The starting design is a nanobody modelled against a stress-response A/B barrel domain-containing protein from Micrococcales. All structures and binding effects here are computed predictions, with no experimental measurements behind them.

Target sequence: MAVFRFVPEFTSEQREHWMRLLRRLPEQIPELRGLSVGTDVLGGPASHEMAIVADFDDLEGLDAYNRHPAHQEVLRISGPVKASLATVDFEIPGES

Starting nanobody: EVQLVESGGGLVQAGGSLRLSCVASGITGEEFNGAWYRQPPGNERDWVATIFGGLINYADSVKGRFTVSRDNAKNTLYLQMNSLEPEDTATYYCWDLDRAIWGQGTLVTVSS

In silico complex, binder last:
């Protein structure tokens, strides 16, 4: 799971194109079992601007995703234009 | 259907320059969003540069020496490599961001 804030120079058009690249990752990365991408709807003082939730069968699948060129390029685009990033990686009980 | 072909590699002495090209077939009237990677002999593929819309990023090891550009009318990405060092020796690959495809690679050898 990741949450983002961006600098103003990352335009709405560029952000929407970047989100389209994200949404296509499950087609390119077999280990990526699910992906949810969304823009914040509340805009509170603690809110970030968007979130990504990615699902995997195991840590080996997470590692394959982290190393995949398609995922790395998404990060390389967002890296210079992110103002804030926070992540949480957790296991869902009863599954492996 | 879309294919990427890199060219412009070769043997060059340290301090020299090369310009690589990556031509994408099957793209019409679209902005070419892409990246350059390189694979040194016996090593993994490393990121070099990315161009996405008006955003251009470089790896620290090439910043100031390499320049990415594109010509959308020709469906081509360029990598201008200046002040080449022996450590720049690698097979250079082009990556299409929107289609998630690799080119075949072009070998660059920098001799001391």
């Amino acid at each position: 799971m990741a949450v983002f804030r961006f600098v103003p120079e990352f335009t709405s058009e560029q952000r929407e194109h970047w989100m389209r690249l994200l949404r296509r990752l499950p087609e390119q990365i077999p280990e990526l079992r699910g992906l949810s991408v969304g823009t914040d709807v509340l805009g509170g003082p603690a809110s970030h601007e968007m979130a990504i939730v990615a699902d995997f069968d195991d840590l080996e699948g997470l590692d394959a995703y982290n190393r995949h060129p398609a995922h790395q390029e998404v990060l390389r685009i967002s890296g210079p234009v992110k103002a804030s990033l926070a992540t949480v990686d957790f296991e869902i009980p009863g599954e492996s | 259907e879309v294919q990427l072909v890199e060219s412009g590699g070769g043997l060059v002495q340290a301090g020299g320059s090369l310009r690589l090209s990556c031509v994408a077939s099957g793209i019409t009237g679209e902005e070419f969003n892409g990246a350059w990677y390189r694979q040194p002999p016996g090593n993994e593929r490393d990121w070099v540069a990315t161009i996405f819309g008006g955003l251009i990023n470089y790896a620290d090891s090439v910043k100031g020496r390499f320049t990415v550009s594109r010509d959308n009318a020709k469906n081509t990405l360029y990598l201008q490599m200046n002040s080449l060092e022996p450590e720049d020796t690698a097979t250079y690959y082009c990556w299409d961001l929107d289609r998630a495809i690799w080119g075949q690679g072009t070998l660059v050898t920098v001799s001391s």

Residues are numbered sequentially along each chain, without an antibody numbering scheme. The nanobody lies across a mostly helical surface. In CDR2, Phe52 packs against target His17, Trp18, Leu21 and Ile77, while Leu55 and Asn57 reach neighbouring loops. Binder Tyr37 and Thr50 hydrogen-bond to target Glu73, and Trp47 rests on target Arg76. CDR3 meets target His17, Gln28 and Glu73, and framework Trp102 covers target Pro69.

Each mutant is built on the incumbent, the best design so far, and compared with it.

## Mutant 1

Problem: Binder Leu55 packs on target Phe10 and Val81; Asn57 touches target Pro80 and hydrogen-bonds to the Arg76 backbone. What does L55I+N57Y do?

Solution: Computed binding goes up, and this becomes the incumbent. Tyr57 spreads over target Arg76, Ile77 and Pro80, while Ile55 only grazes Gln14. The ring's broad surface may outweigh the lost contacts, though neither mutation is tested alone.

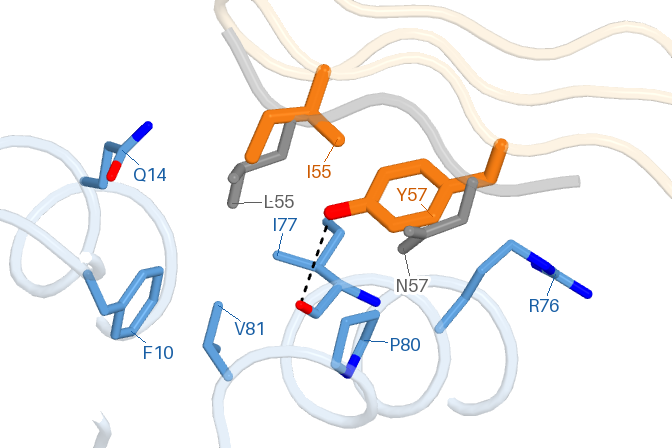
L55I+N57Y near target Phe10, Gln14, Arg76, Ile77 and Pro80, with old side chains gray, new ones orange and target residues blue. In every panel, a dashed line is a polar contact in that particular model; the text counts only contacts that most of the models share.

## Mutant 2

Problem: Binder Asn33 brushes target His17, and Leu97 leans on target Leu21. How does N33D+L97I fare?

Solution: Predicted binding is weaker. Both replacements keep the same partners, so the contacts do not explain the loss.

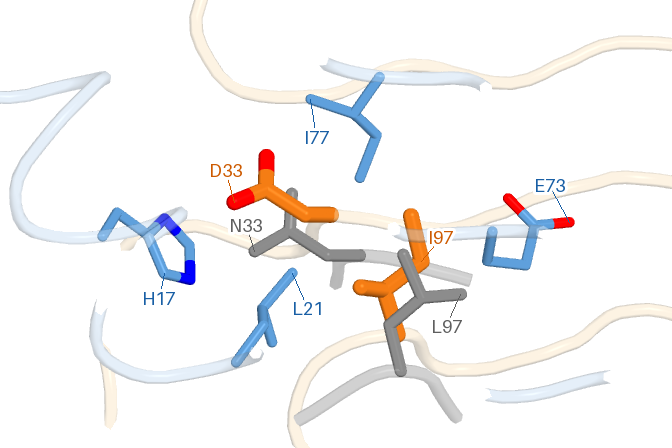
N33D+L97I with target His17, Leu21, Glu73 and Ile77.

## Mutant 3

Problem: Binder Leu97 still rests against target Leu21. What happens with L97F alone?

Solution: The mutant is inferior by the score. Phe97 packs on target Glu73 and Ile77 instead. Some contacts appear elsewhere, but binder Thr50 loses its hydrogen bond to Glu73 and Ala100 leaves target Gln28, suggesting that the larger ring shifts the fit.

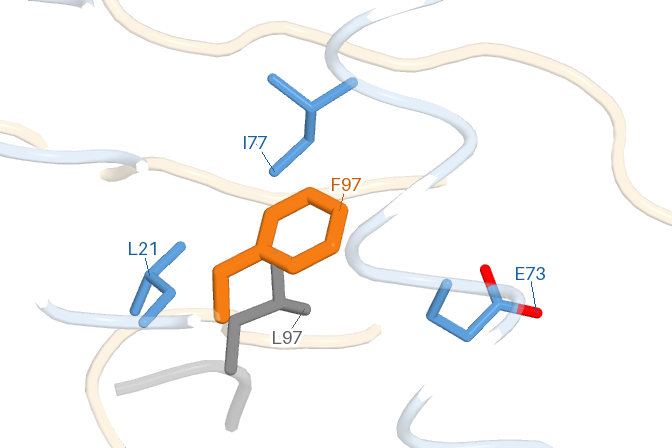
L97F beside target Leu21, Glu73 and Ile77.

## Mutant 4

Problem: Binder Tyr57 covers target Arg76, Ile77 and Pro80, and Leu97 meets target Leu21. What follows from Y57W+L97R?

Solution: Computed binding falls sharply, and no reliable pose emerges. A charge beside hydrophobic Leu21 could be costly, as could the larger ring at 57, but the two cannot be separated.

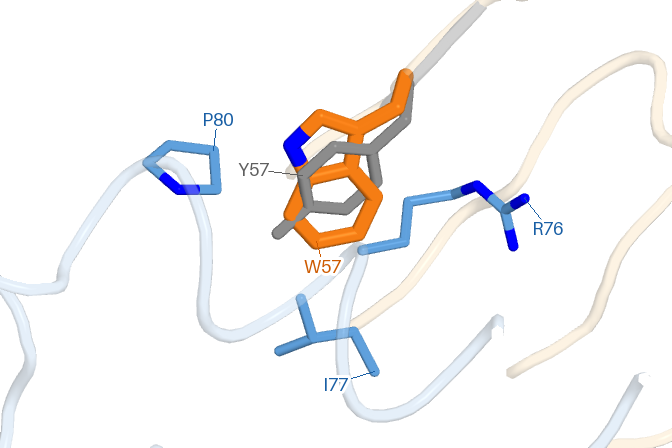
Y57W overlaid on the earlier design's pose, near target Arg76, Ile77 and Pro80.

## Mutant 5

Problem: Binder Trp95 packs on target Ala70. How does W95F compare?

Solution: Predicted binding is about the same, so the incumbent stays. Phe95 touches target Pro69, Ala70 and Glu73, and binder Thr50 gains a hydrogen bond to target Arg76. Either aromatic ring seems adequate here.

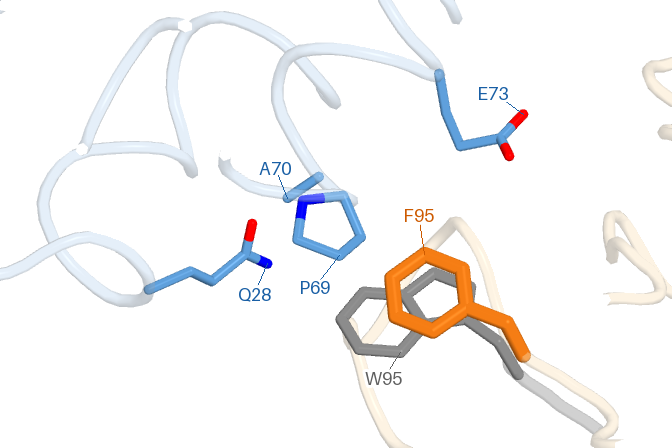
W95F with target Gln28, Pro69, Ala70 and Glu73.

## Mutant 6

Problem: Binder Asn33 and Ile55 lightly touch target His17 and Gln14 respectively, while Tyr57 spans target Arg76, Ile77 and Pro80. What does N33S+I55T+Y57P do?

Solution: The score hardly moves, and the incumbent remains. Ser33 still brushes His17, Thr55 reaches Pro80 and Pro57 keeps only Arg76. New contacts elsewhere, including a hydrogen bond from binder Tyr37 to Arg76, may offset the missing ring.

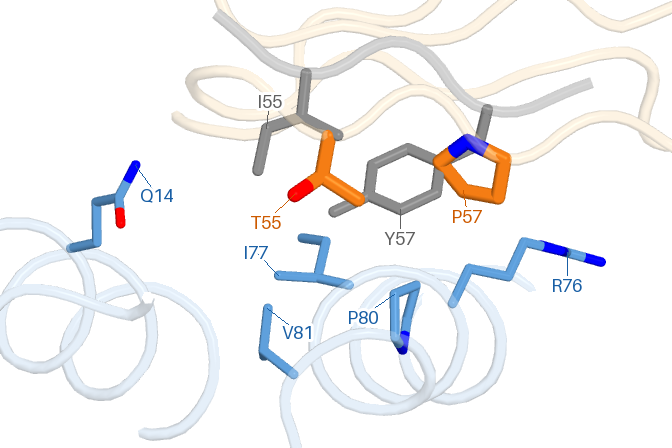
I55T and Y57P among target Gln14, Arg76, Ile77, Pro80 and Val81.

## Mutant 7

Problem: Binder Thr50 packs against and hydrogen-bonds to target Glu73, and Ala100 touches target Gln28. How does T50Y+A100L fare?

Solution: Predicted binding is far weaker, with no dependable placement of the nanobody. Both mutations enlarge small side chains already against the target, so crowding is plausible at either site.

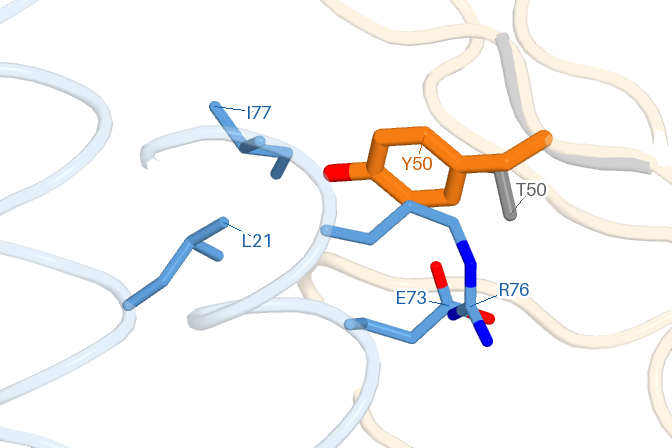
T50Y superimposed on the earlier design's pose, with target Leu21, Glu73, Arg76 and Ile77.

## Mutant 8

Problem: Binder Gly53, in CDR2, has no persistent contact with the target. What is the effect of G53L?

Solution: Computed binding rises, making this the new incumbent. Leu53 packs along target Glu13, Gln14 and His17, and binder Thr50 picks up target Arg76. Leucine probably fills unused space against the helix, where even polar side chains offer carbon surfaces to pack on.

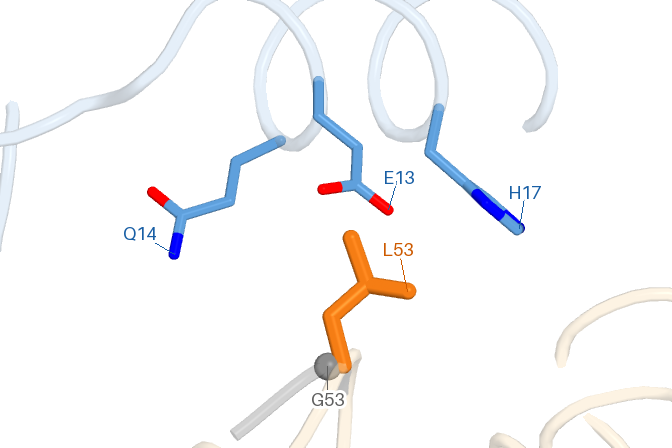
G53L beside target Glu13, Gln14 and His17.

## Mutant 9

Problem: Binder Ala100 sits against target Gln28. What does A100Y do?

Solution: This mutant is inferior by the score. Tyr100 hydrogen-bonds to the backbone of target Leu21 and packs on Arg24, Gln28 and Ala70. However, binder Trp102 leaves target Pro69 and Thr50 leaves target Arg76. The ring may win its contacts by displacing the rest of the interface.

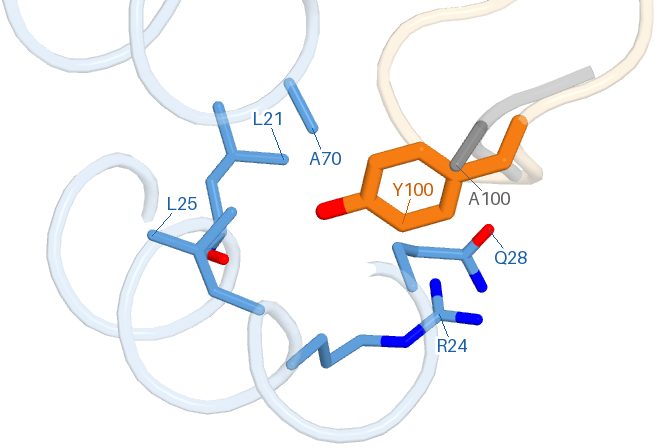
A100Y among target Leu21, Arg24, Leu25, Gln28 and Ala70.

## Mutant 10

Problem: Binder Ile56 makes no lasting target contact. What comes of I56L?

Solution: Computed binding is essentially unchanged, and the mutation is not kept. Leu56 also stays clear of the target, which probably explains the indifference despite some reshuffled contacts nearby.

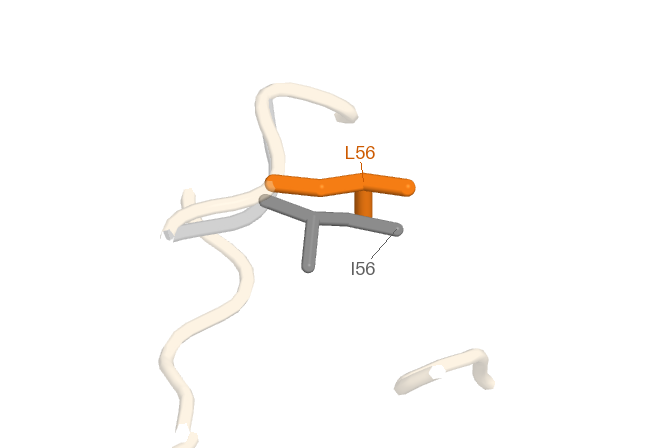
I56L, with no target residue close enough to draw.

## Mutant 11

Problem: Binder Glu31 and Ile56 have no regular target partners, and Ile55 grazes target Gln14. How does E31I+I55R+I56L compare?

Solution: Predicted binding is stronger, and all three mutations enter the incumbent. Arg55 packs on target Gln14 and hydrogen-bonds to it and to the Glu9 backbone. The binder's Leu53 backbone also bonds to Gln14, and Tyr57 to the target's Ile77 backbone. Ile31 and Leu56 remain off the target, so arginine's reach and hydrogen-bond donors are the likeliest explanation, though this mutant does not isolate them.

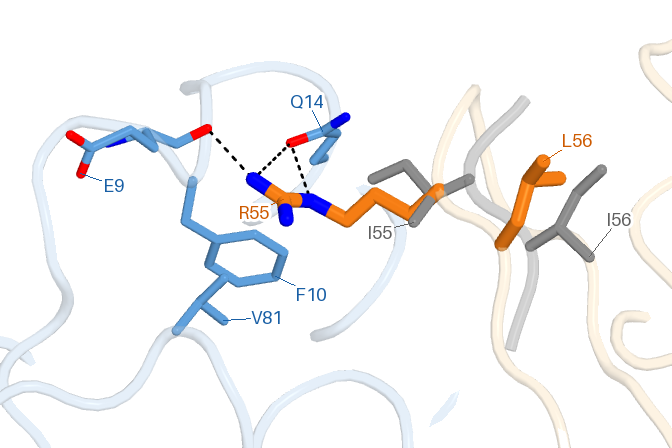
I55R and I56L with target Glu9, Phe10, Gln14 and Val81.

## Mutant 12

Problem: Binder Arg55 hydrogen-bonds to target Gln14 and the Glu9 backbone. What happens with R55Q?

Solution: Computed binding goes down. Gln55 only skims Gln14, and the hydrogen bonds that binder Leu53 and Tyr57 just gained disappear too. Glutamine is polar but shorter, which supports the idea that arginine's long reach helps seat this loop.

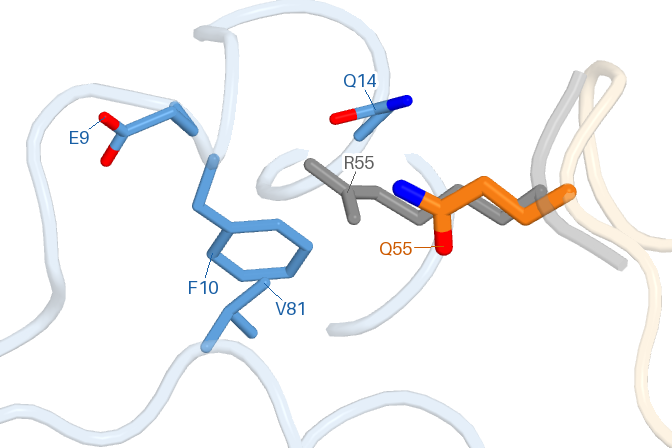
R55Q near target Glu9, Phe10, Gln14 and Val81.

## Mutant 13

Problem: Binder Phe52 contacts target Gln14, His17, Trp18, Leu21 and Ile77. What does F52S do?

Solution: The mutant is far inferior by the score, and its position on the target is uncertain. Small, polar serine presumably leaves this largely hydrophobic patch unfilled. As a single mutation, it points to Phe52 as an anchor.

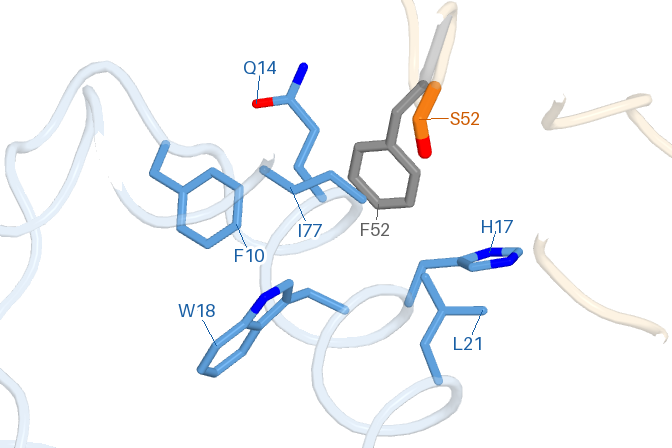
F52S laid onto the earlier design's pose, with target Phe10, Gln14, His17, Trp18, Leu21 and Ile77.

## Mutant 14

Problem: Binder Ala35 makes only glancing contact with target Glu73. How does A35F fare?

Solution: Predicted binding drops steeply. Phe35 packs on target Glu73 and Ile77, but CDR3 contacts shift and binder Trp102 loses target Pro69. The ring may act as a wedge where there is little spare room.

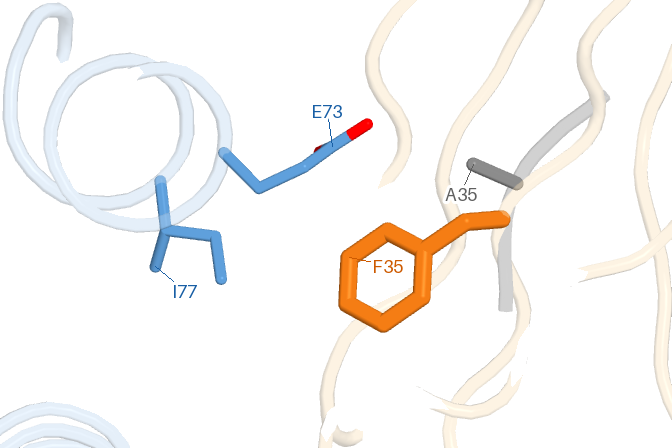
A35F against target Glu73 and Ile77.

## Mutant 15

Problem: Binder Leu53 lies along target Glu13, Gln14 and His17, Arg55 bonds to target Glu9 and Gln14, and Leu97 now touches target Glu73. What follows from L53K+R55K+L97I?

Solution: Computed binding goes down heavily, leaving no trustworthy pose. Lysine may reproduce neither leucine's packing nor arginine's spread of hydrogen bonds. L97I also appeared in an earlier losing mutant, so the blame cannot be assigned.

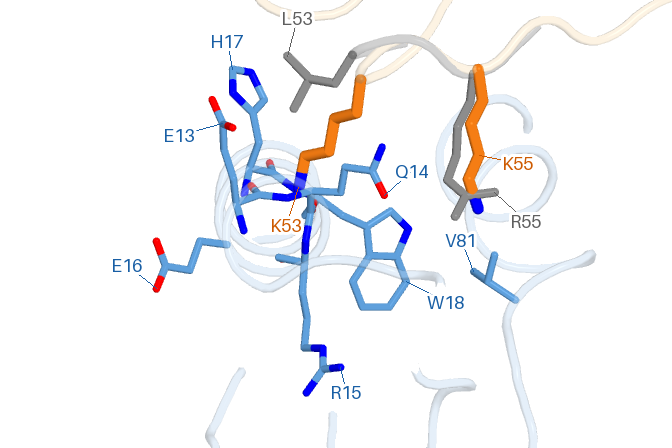
L53K and R55K placed on the earlier design's pose, near target Glu13, Gln14, His17 and Trp18.

## Mutant 16

Problem: Binder Ala35 brushes target Glu73, and Ala100 meets target Gln28. What does A35L+A100V do?

Solution: Predicted binding is weaker. Leu35 packs on Glu73 and Val100 keeps Gln28, but binder Tyr37 stops packing on Glu73, and Trp95 and Trp102 both lose target Pro69. Added bulk again seems to disturb neighbours, though either mutation could be responsible.

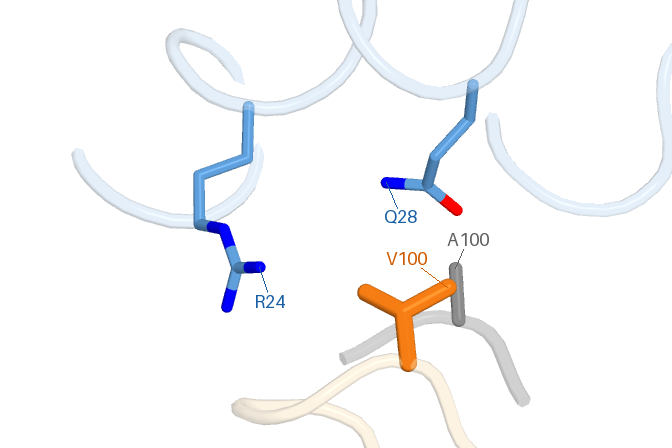
A100V beside target Arg24 and Gln28.

## Mutant 17

Problem: Binder Asn33 grazes target His17, Tyr57 covers target Arg76, Ile77 and Pro80, and Trp95 rests on target Pro69 and Ala70. How does N33S+Y57R+W95F compare?

Solution: It roughly ties by the score, so the incumbent stands. Ser33 drifts from the target, Phe95 adds Glu73, and Arg57 packs on Arg76 and Pro80 while bonding to the Arg76 backbone. Arginine's long side chain may substitute for tyrosine's ring, perhaps helped by new contacts from binder Tyr37 and Asp98.

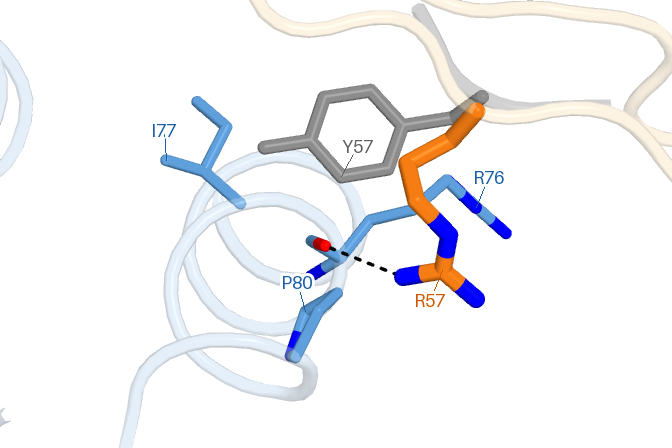
Y57R with target Arg76, Ile77 and Pro80.

## Mutant 18

Problem: Binder Phe52 occupies the patch around target Trp18 and Leu21, Tyr57 spans target Arg76, Ile77 and Pro80, and Ala100 touches target Gln28. What comes of F52L+Y57W+A100V?

Solution: Predicted binding is much weaker, and no convincing pose results. Leucine may underfill the Phe52 site, but Y57W and A100V have each featured in other losing combinations, so the cause stays open.

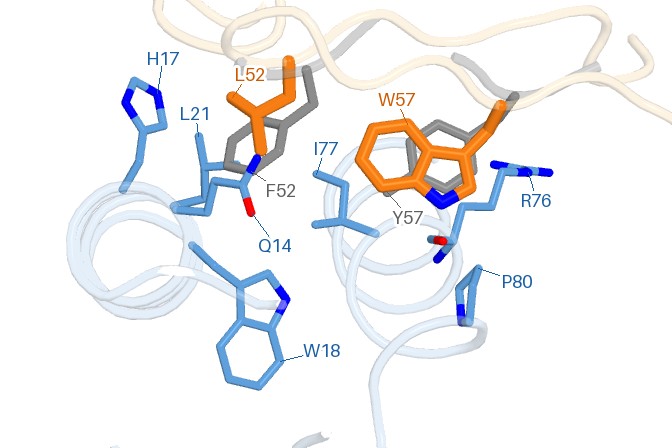
F52L and Y57W overlaid on the earlier design's pose, with target His17, Trp18, Leu21, Arg76, Ile77 and Pro80.

## The final design

The best design is mutant 11, which differs from the start by E31I+G53L+L55R+I56L+N57Y. Its predicted binding is far stronger than the starting design's, and its interface is modelled with moderate confidence.

Final nanobody: EVQLVESGGGLVQAGGSLRLSCVASGITGEIFNGAWYRQPPGNERDWVATIFLGRLYYADSVKGRFTVSRDNAKNTLYLQMNSLEPEDTATYYCWDLDRAIWGQGTLVTVSS

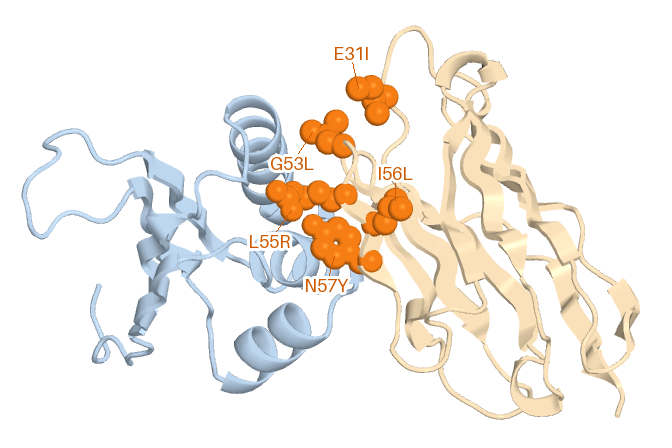
The whole final complex, with the target pale blue, the binder pale orange and side chains that differ from the start as orange spheres.

## What the target wants

The predictions favor an interface led by CDR2. Phenylalanine at binder position 52 covers the patch around target Trp18, Leu21 and Ile77. Leucine at 53 packs along target Glu13, Gln14 and His17, and arginine at 55 supplies hydrogen bonds to target Gln14 and the Glu9 backbone. Tyrosine suits position 57, over target Arg76, Ile77 and Pro80, although proline and arginine hold level in combination with other mutations.

Around this core, the models retain binder Tyr37 and Thr50 as hydrogen-bond partners for target Glu73, and Asp98 for target His17. They favor leucine at 97 and accept either tryptophan or phenylalanine at 95.

The predictions argue against shrinking Phe52, replacing Arg55 with glutamine, or putting large rings at 35, 97 or 100. Tryptophan at 57 and tyrosine at 50 are suspect, though tested only in combinations. Added bulk is favored where it appears to fill a vacancy, as at 53, and disfavored where its new contacts come at the expense of the surrounding fit.